Q: The site on this target has a glutamate lying along an exposed strand, with more acidic residues just beyond it. The protein is a PadR-domain transcription regulator from Gemmatimonadota, and the binder is a nanobody.

Target sequence: MSPVRLTHATALILQALASGSRHGFQIMDVTGLASGTVYPVLRRLEREKAVASEWEDEDAAHEAGRRRRRIYGLTPSGQLLAEQARQRLAATQRVLAGGALGSMGPNGGRGG

Starting nanobody: EVQLVESGGGLVQAGGSLRLSCVASGITIRDRWMAWYRQPPGNERDWVATILVRSKFYADSVKGRFTVSRDNAKNTLYLQMNSLEPEDTATYYCWDQSSQIWGQGTLVTVSS

This is the structural model for those sequences.
């Protein structure tokens, strides 16, 4: 499996796609990341075959009264990478929450 | 409510053909990234085929034998399976990426 840099921003974008986001604006909205981060990551993931993109159907855009949008999605390899990213994010949150919870409990912050 | 309902599974001899259908309700399948997965008895769910807006992708094990397609007027996704082999025996699932909804599956048994 080719190495893919799994930065925090990349992990968040993979989670957005895994959760059903399909457009750059949806990804920005869900992740809180700016376009200057989101689109370069999408381009890299597409180059590495973890993401694919395609213009939406012309008739669908016309029926919705808008111009065609670029639709993004996870390839099968991208879905595996997204699962790895999910596990990494969950493990990080567990460490941070575990440390905080251990500190905040009746015994956690004060020994004894 | 989004629902995906597969049908068309059954018992078939090796070398035979089947066409699976996945009828969607609660969503319009045009432009949606949809996939077929299969779960062989006692094994994990494996990816089979993906259809984007127009582009189609296949697992190496089914290339040249299986074809994914959709009929937007009938809101139905298809999987045409030709030259079936005993290793194709599995429960086949339809999946929609955006909603993250799975169908309930249809069993395909290929006898030698």
């Amino acid at each position: 499996m080719s190495p893919v840099r799994l930065t925090h921003a990349t992990a968040l974008i993979l989670q957005a796609l895994a959760s059903g986001s399909r457009h750059g604006f949806q990804i920005m909205d869900v992740t809180g990341l700016a376009s200057g981060t989101v689109y370069p990551v999408l381009r890299r993931l597409e180059r590495e075959k973890a993401v694919a993109s395609e213009w939406e159907d012309e008739d669908a855009a016309h029926e919705a009264g808008r111009r065609r949008r670029r639709i993004y999605g996870l390839t099968p390899s991208g879905q595996l990478l997204a699962e790895q990213a999910r596990q990494r994010l969950a493990a990080t949150q567990r460490v941070l929450a575990g440390g905080a919870l251990g500190s905040m409990g009746p015994n956690g912050g004060r020994g004894g | 409510e989004v629902q995906l309902v597969e049908s068309g599974g059954g018992l078939v001899q090796a070398g035979g053909s089947l066409r699976l259908s996945c009828v969607a309700s609660g969503i319009t399948i045009r432009d949606r990234w949809m996939a077929w997965y299969r779960q062989p008895p006692g094994n994990e769910r494996d990816w089979v085929a993906t259809i984007l807006v127009r582009s189609k992708f296949y697992a190496d094990s089914v290339k040249g034998r299986f074809t994914v397609s959709r009929d937007n007027a009938k809101n139905t996704l298809y999987l045409q399976m030709n030259s079936l082999e005993p290793e194709d025996t599995a429960t086949y699932y339809c999946w929609d990426q955006s909603s993250q909804i799975w169908g309930q599956g249809t069993l395909v048994t290929v006898s030698s």

How do they meet?

A: That glutamate is the target's Glu54, which hydrogen-bonds to the backbone of the binder's CDR2. CDR1 lies against the target's Glu56, Asp57 and Glu63, while CDR3 reaches the backbone of its Ala18 and Leu74. Numbering runs sequentially along each chain, with no antibody scheme. All structures and outcomes here are computed, and none is measured. Each variant carries replacements in the binder and is compared with the reference, the best design so far.

Q: With p.Val53Gln + p.Ser98Gly, is binding to the target tightened or loosened?

A: Loosened, the prediction suggests. In CDR2, Val53 hydrogen-bonds through its backbone to the target's Glu54 and rests against Glu54, Glu56 and Asp57. Ser98, in CDR3, only grazes the target. The variant has no reliable pose. A long, polar glutamine may fit poorly where valine sits, but the glycine could also be responsible.

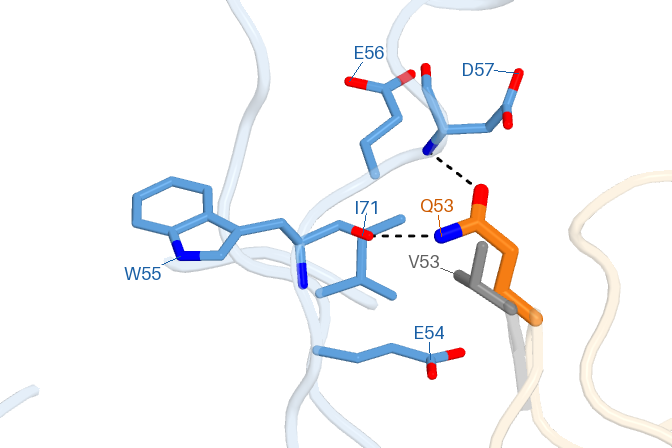
Close-up of p.Val53Gln, with the old side chain in gray, the new one in orange and target residues, including Glu54, Glu56 and Asp57, in blue. In every panel, a dashed line is a polar contact in that particular model; the discussion ignores those that don't recur across predictions.

Q: Verdict on p.Arg30Asp?

A: Predicted to be detrimental. Arg30, in CDR1, lies against the target's Asp57 and Ala60 and forms a salt bridge with its Glu63. With aspartate, no convincing complex emerges, plausibly because a short, negative side chain now faces an acidic patch.

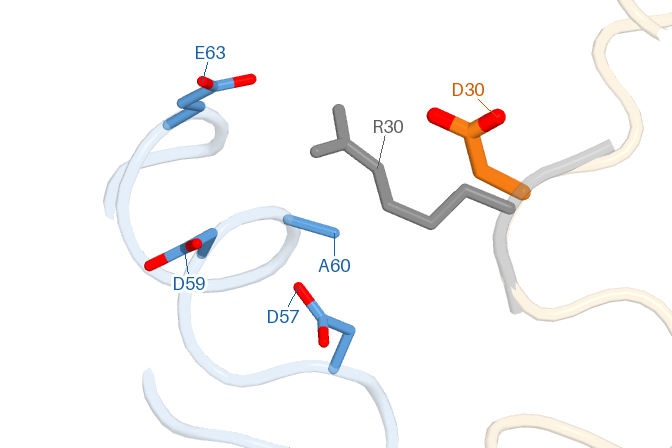
Close-up of p.Arg30Asp with the target's Asp57, Asp59, Ala60 and Glu63.

Q: Could p.Trp33Leu cost the binder some of its grip on the target?

A: No, the modelled grip tightens. Trp33, in CDR1, covers the target's Ala52, Ile71, Tyr72 and Gly73. Leucine touches only Gly73, and the binder's Ser98 gains contact with the target's Gly20. Perhaps the smaller hydrophobic side chain lets the surrounding loops settle closer. This variant becomes the reference.

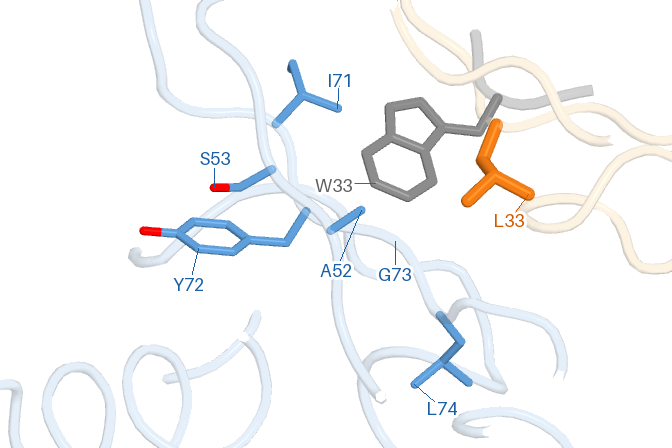
Close-up of p.Trp33Leu with the target's Ala52, Ile71, Tyr72 and Gly73.

Q: Does p.Val53Gly + p.Ser98Asn tighten or loosen binding?

A: It loosens it greatly in the prediction. In the reference, Val53 nestles against the target's Glu54 and Ile71, and Ser98 hydrogen-bonds to the backbone of its Gly20. The variant cannot be placed with confidence. Glycine removes a side chain and may make CDR2 too flexible, though its effect is not separated from the asparagine's.

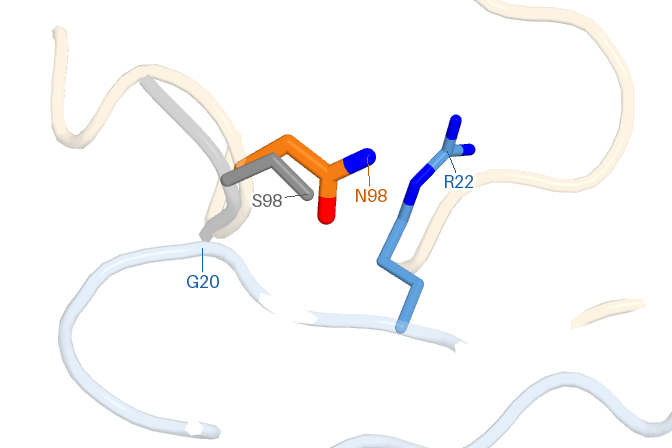
Close-up of p.Ser98Asn, laid onto the earlier design's pose, with the target's Gly20 and Arg22.

Q: Verdict on p.Asp31Asn + p.Val53Gly?

A: Strongly detrimental, as computed. Asp31, in CDR1, hydrogen-bonds through its backbone to the target's Arg22 and also bonds to the backbone of its Asp57, despite the nearby negative charges of Glu56 and Asp57. Asparagine should ease that repulsion, yet the pose becomes uncertain. Both variants with glycine at binder position 53 fare badly, which casts suspicion on it without proving the case.

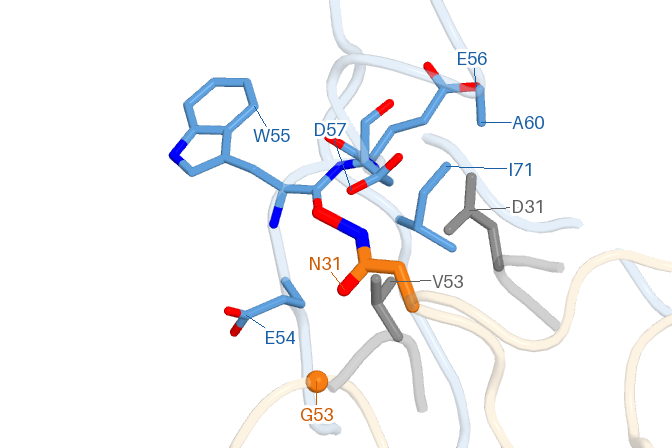
Close-up of p.Asp31Asn + p.Val53Gly with the target's Glu54, Glu56, Asp57 and Ile71.

Q: Could p.Ser55Asn weaken the binder's grip?

A: No, the predicted grip stays about as before. Ser55, in CDR2, hydrogen-bonds to the target's Glu54 through both backbone and side chain. Asparagine keeps the backbone bond and the packing, and the binder's Arg54 gains contact with the same glutamate. The serine hydroxyl seems dispensable. The reference is unchanged.

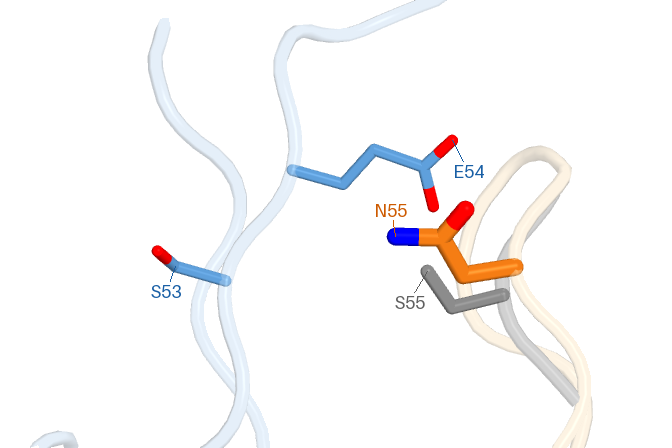
Close-up of p.Ser55Asn with the target's Ser53 and Glu54.

Q: With p.Asp31Asn + p.Ser98Asn, is binding tightened or loosened?

A: Loosened, by the look of the model. Asn31 keeps the hydrogen bonds to the target's Arg22 and Asp57 and sheds the like-charge repulsion, but no longer packs against Asp57. Asn98 gives up the bond to the target's Gly20 and leans on Arg22 instead. The binder's Arg54 gains a salt bridge with the target's Asp57, apparently too little to compensate. Neither replacement can be blamed alone.

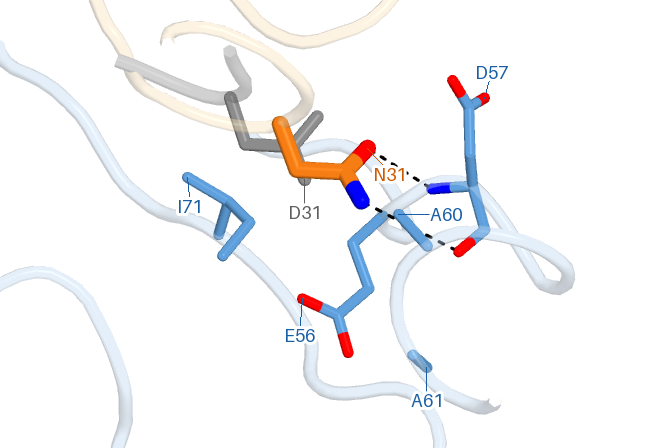
Close-up of p.Asp31Asn with the target's Glu56, Asp57 and Ala60.

Q: Verdict on p.Val53Leu?

A: Detrimental, according to the prediction. Leucine keeps valine's contacts with the target's Glu54 and Ile71 and also reaches its Glu56. However, the binder's Asp31 loses its contact with Glu56 and its bond to the backbone of Asp57, even as the binder's Arg54 pairs with Asp57. The longer side chain seems to crowd CDR1 out of place.

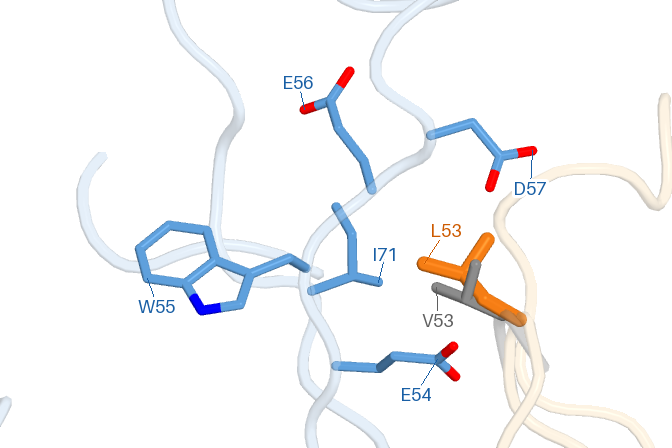
Close-up of p.Val53Leu with the target's Glu54, Glu56, Asp57 and Ile71.

Q: Could p.Asp31Ser cost the binder some grip?

A: Yes, the computed grip loosens. Serine merely brushes the target's Arg22 and Asp57, without aspartate's hydrogen bonds, and the binder's Ser98 stops packing against the target's Gly20. The salt bridge from the binder's Arg54 to Asp57 appears again. Aspartate's fit seems worth more than relief from its charge.

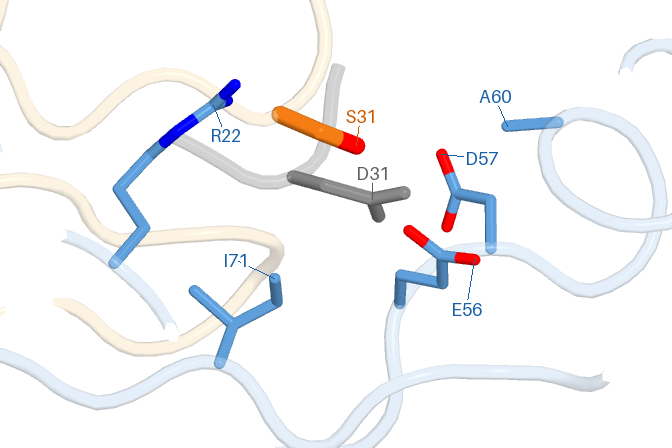
Close-up of p.Asp31Ser with the target's Arg22, Glu56 and Asp57.

Q: Is binding tightened or loosened by p.Leu52Ala + p.Ser55Arg?

A: Greatly loosened, in the prediction. Leu52, in CDR2, lies along the target's strand at Ala52, Ser53 and Glu54, and Ser55 bonds to that glutamate. The variant yields no dependable pose. Alanine probably leaves a gap against the strand, although the bulky arginine may contribute.

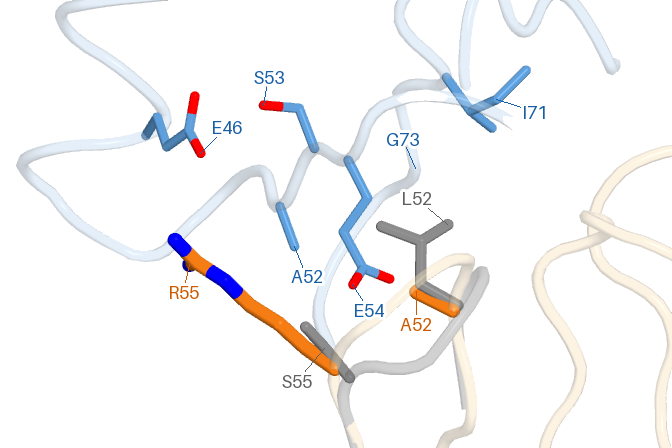
Close-up of p.Leu52Ala + p.Ser55Arg, laid onto the earlier design's pose, with the target's Glu46, Ala52, Ser53 and Glu54.

Q: Verdict on p.Leu52Trp + p.Gln100Leu?

A: Predicted to be highly detrimental, again with an unresolved pose. Tryptophan may be too large for leucine's place on the target's strand. In CDR3, Gln100 hydrogen-bonds to the backbone of the target's Ala18, which a leucine side chain cannot do. Either change could explain the loss.

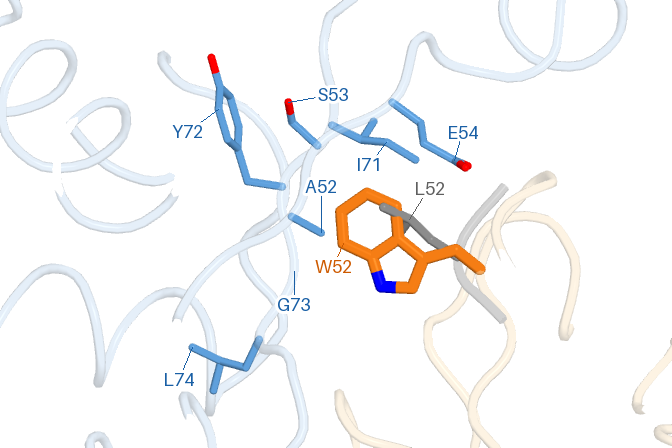
Close-up of p.Leu52Trp with the target's Ala52, Ser53, Glu54 and Ile71.

Q: Could p.Asp31Tyr take away some of the grip?

A: Yes, the modelled grip loosens sharply. Aspartate fits between the target's Arg22, Glu56 and Asp57, whereas the tyrosine variant finds no trustworthy placement. A large ring may be hard to accommodate there without disturbing CDR1.

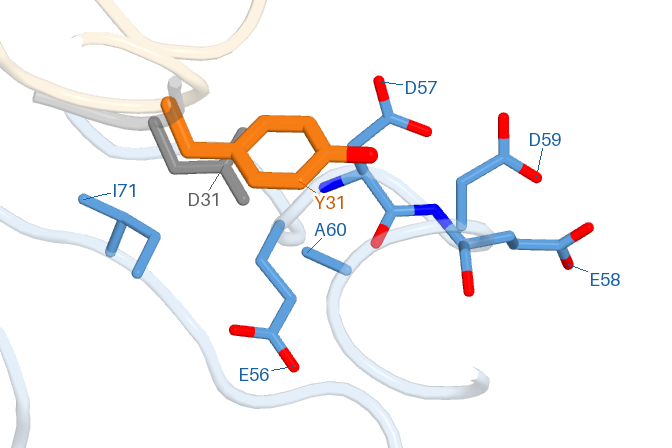
Close-up of p.Asp31Tyr, laid onto the earlier design's pose, with the target's Glu56, Asp57 and Ala60.

Q: With p.Ser55Lys + p.Phe57Leu, is binding tightened or loosened?

A: Greatly tightened, the prediction suggests. Lys55 keeps serine's backbone bond to the target's Glu54, while trading the side-chain bond for a salt bridge with Glu46 and a hydrogen bond to the backbone of Ser53. Further along CDR2, Phe57 touches the target's Ala52, whereas Leu57 rests against its Thr75. Charge pairing and a less bulky hydrophobic side chain could both help, and this variant does not separate them. It becomes the reference, carrying both replacements along with Leu33.

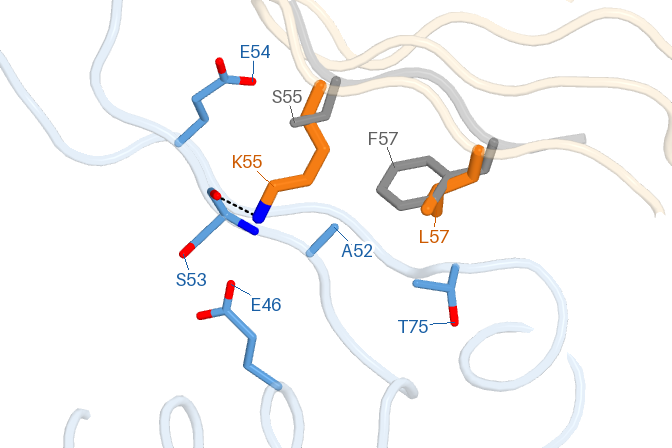
Close-up of p.Ser55Lys + p.Phe57Leu with the target's Glu46, Ala52, Ser53, Glu54 and Thr75.

Q: Verdict on p.Val53Asp?

A: Severely detrimental, as modelled. Valine sits against the target's Glu54 and bonds to it through the backbone. With aspartate, the complex has no credible pose. A negative charge is probably unwelcome so near the target's Glu54, Glu56 and Asp57.

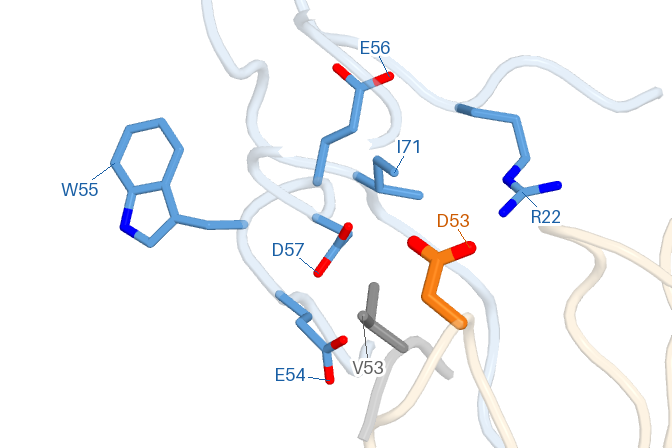
Close-up of p.Val53Asp with the target's Glu54, Glu56 and Asp57.

Q: Could p.Leu52Ile cost the binder some of its grip?

A: Yes, a great deal of its predicted grip. Leucine touches the target's Ala52, Ser53, Glu54 and Ile71, but isoleucine keeps only Ala52 and Ile71. Elsewhere, the binder's Lys55 loses its salt bridge, Arg30 its contact with the target's Asp57, and Gln97 its packing against the target's Leu74. The two side chains are isomers, so shape is the likely cause: branching nearer the backbone may shift how the whole binder sits.

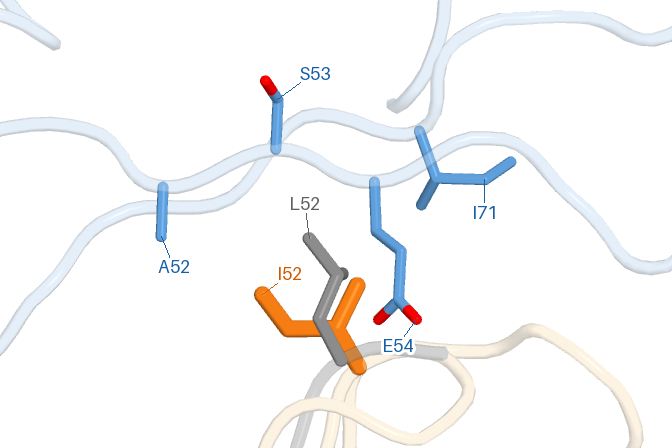
Close-up of p.Leu52Ile with the target's Ala52, Ser53, Glu54 and Ile71.

Q: On the current reference, does p.Asp31Tyr tighten or loosen binding?

A: It loosens predicted binding greatly. This time there is a pose to inspect. Tyrosine touches the target's Glu56, Asp57 and Ala60 and hydrogen-bonds to Asp57, which also pairs with the binder's Arg54. But the backbone bond to the target's Arg22 is gone, and the binder's Arg30 loses Asp57, Ala60 and its salt bridge with Glu63. The ring seems to win its contacts by displacing its neighbor.

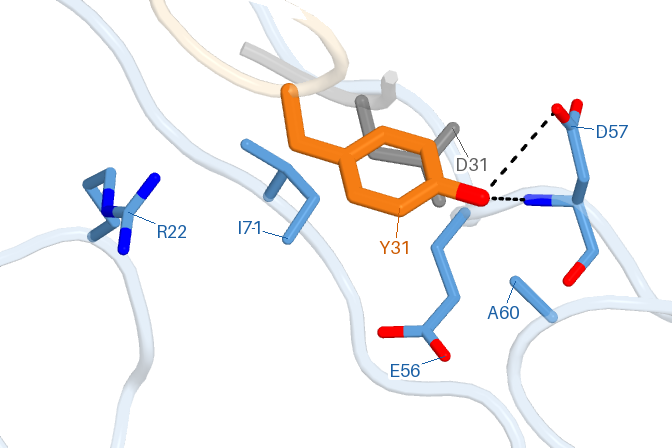
Close-up of p.Asp31Tyr with the target's Arg22, Glu56, Asp57 and Ala60.

Q: Verdict on p.Lys55Leu?

A: Neutral, as computed. Leucine gives up the bonds to the target's Glu46 and Ser53, but keeps the backbone bond to Glu54 and lies against that residue. The binder's Arg30 and Asp31 also ease away from the target's Asp57. The salt bridge therefore looks optional, hinting that Leu57 matters to the earlier gain, although that replacement is not tested alone. The reference keeps lysine.

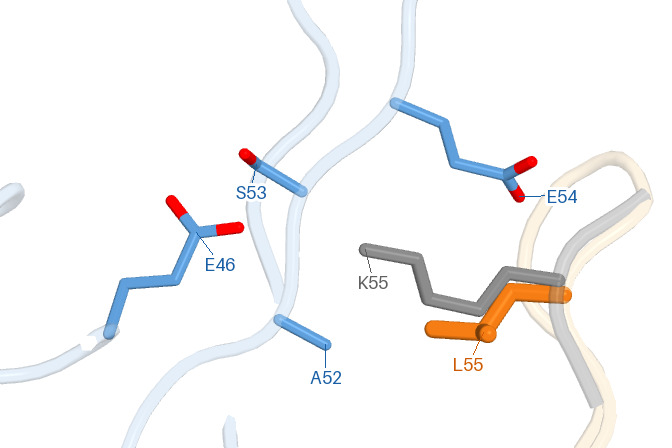
Close-up of p.Lys55Leu with the target's Glu46, Ser53 and Glu54.

Q: Could p.Leu52Arg + p.Ser98Arg weaken the grip?

A: Yes, the predicted grip loosens drastically, and the pose is in doubt. Arg52 would bring a long, charged side chain into leucine's close fit against the target's strand. In this reference, Ser98 hydrogen-bonds to the target's Arg22, so arginine there would face a like charge. Either is a plausible cause.

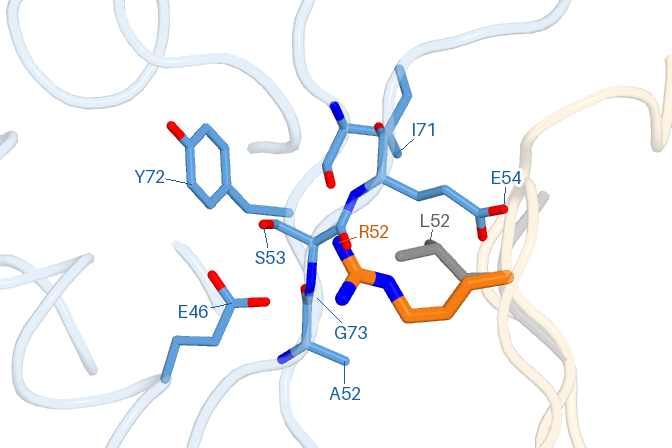
Close-up of p.Leu52Arg, laid onto the earlier design's pose, with the target's Ala52, Ser53, Glu54 and Ile71.

Q: With p.Leu52Met + p.Ser98His, is binding tightened or loosened?

A: Much loosened, by the look of the model. Methionine still follows the target's Ala52, Ser53 and Glu54, but misses its Ile71. Histidine loses serine's bond to the target's Arg22 and only skims Gly20 and Gln26. The binder's Lys55 salt bridge goes too, as does packing by its Arg30 and Gln97. This resembles the disturbance seen with isoleucine at position 52, but histidine may share the blame.

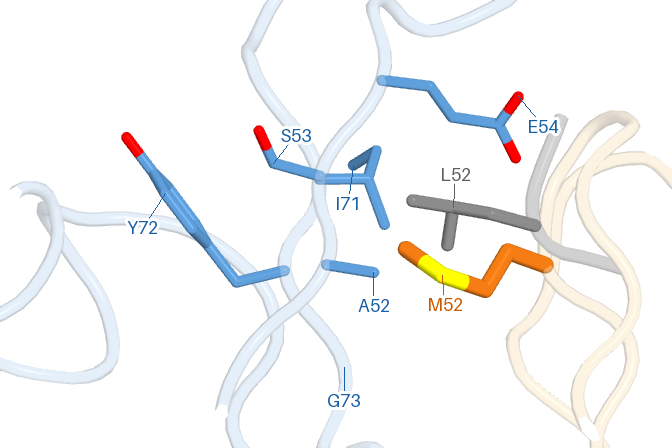
Close-up of p.Leu52Met with the target's Ala52, Ser53, Glu54 and Ile71.

Q: Which design is best overall?

A: The one carrying p.Trp33Leu + p.Ser55Lys + p.Phe57Leu. It is predicted to bind far better than the starting nanobody, and its modelled interface is confident.

Final sequence: EVQLVESGGGLVQAGGSLRLSCVASGITIRDRLMAWYRQPPGNERDWVATILVRKKLYADSVKGRFTVSRDNAKNTLYLQMNSLEPEDTATYYCWDQSSQIWGQGTLVTVSS

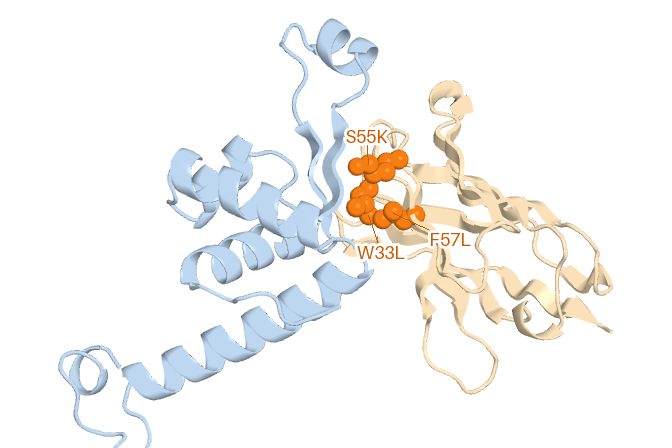
The whole final complex, with the target in pale blue, the binder in pale orange and the side chains that differ from the start as orange spheres.

Q: What does this target want from a binder?

A: The predictions favor a CDR2 fitted closely to the target's strand, with the backbone of binder positions 53 to 55 hydrogen-bonding to Glu54. Position 52 favors leucine, even over its isomer, and position 53 a compact, uncharged valine. Position 55 is tolerant: asparagine matches serine, and leucine matches lysine. Leucine is preferred to tryptophan at position 33 and, at least alongside Lys55, to phenylalanine at position 57.

In CDR1, they favor a positive Arg30 reaching the target's Glu63, and Asp31 linking its Arg22 and Asp57. In CDR3, the best design keeps a small, polar Ser98 beside the target's Arg22, with Gln97 and Gln100 bonding to the target's backbone, though none of these is tested alone.

The predictions argue against negative charge at binder positions 30 and 53, reshaping position 52, and extra bulk at positions 31 and 53, where a side chain can gain contacts while costing its neighbors theirs.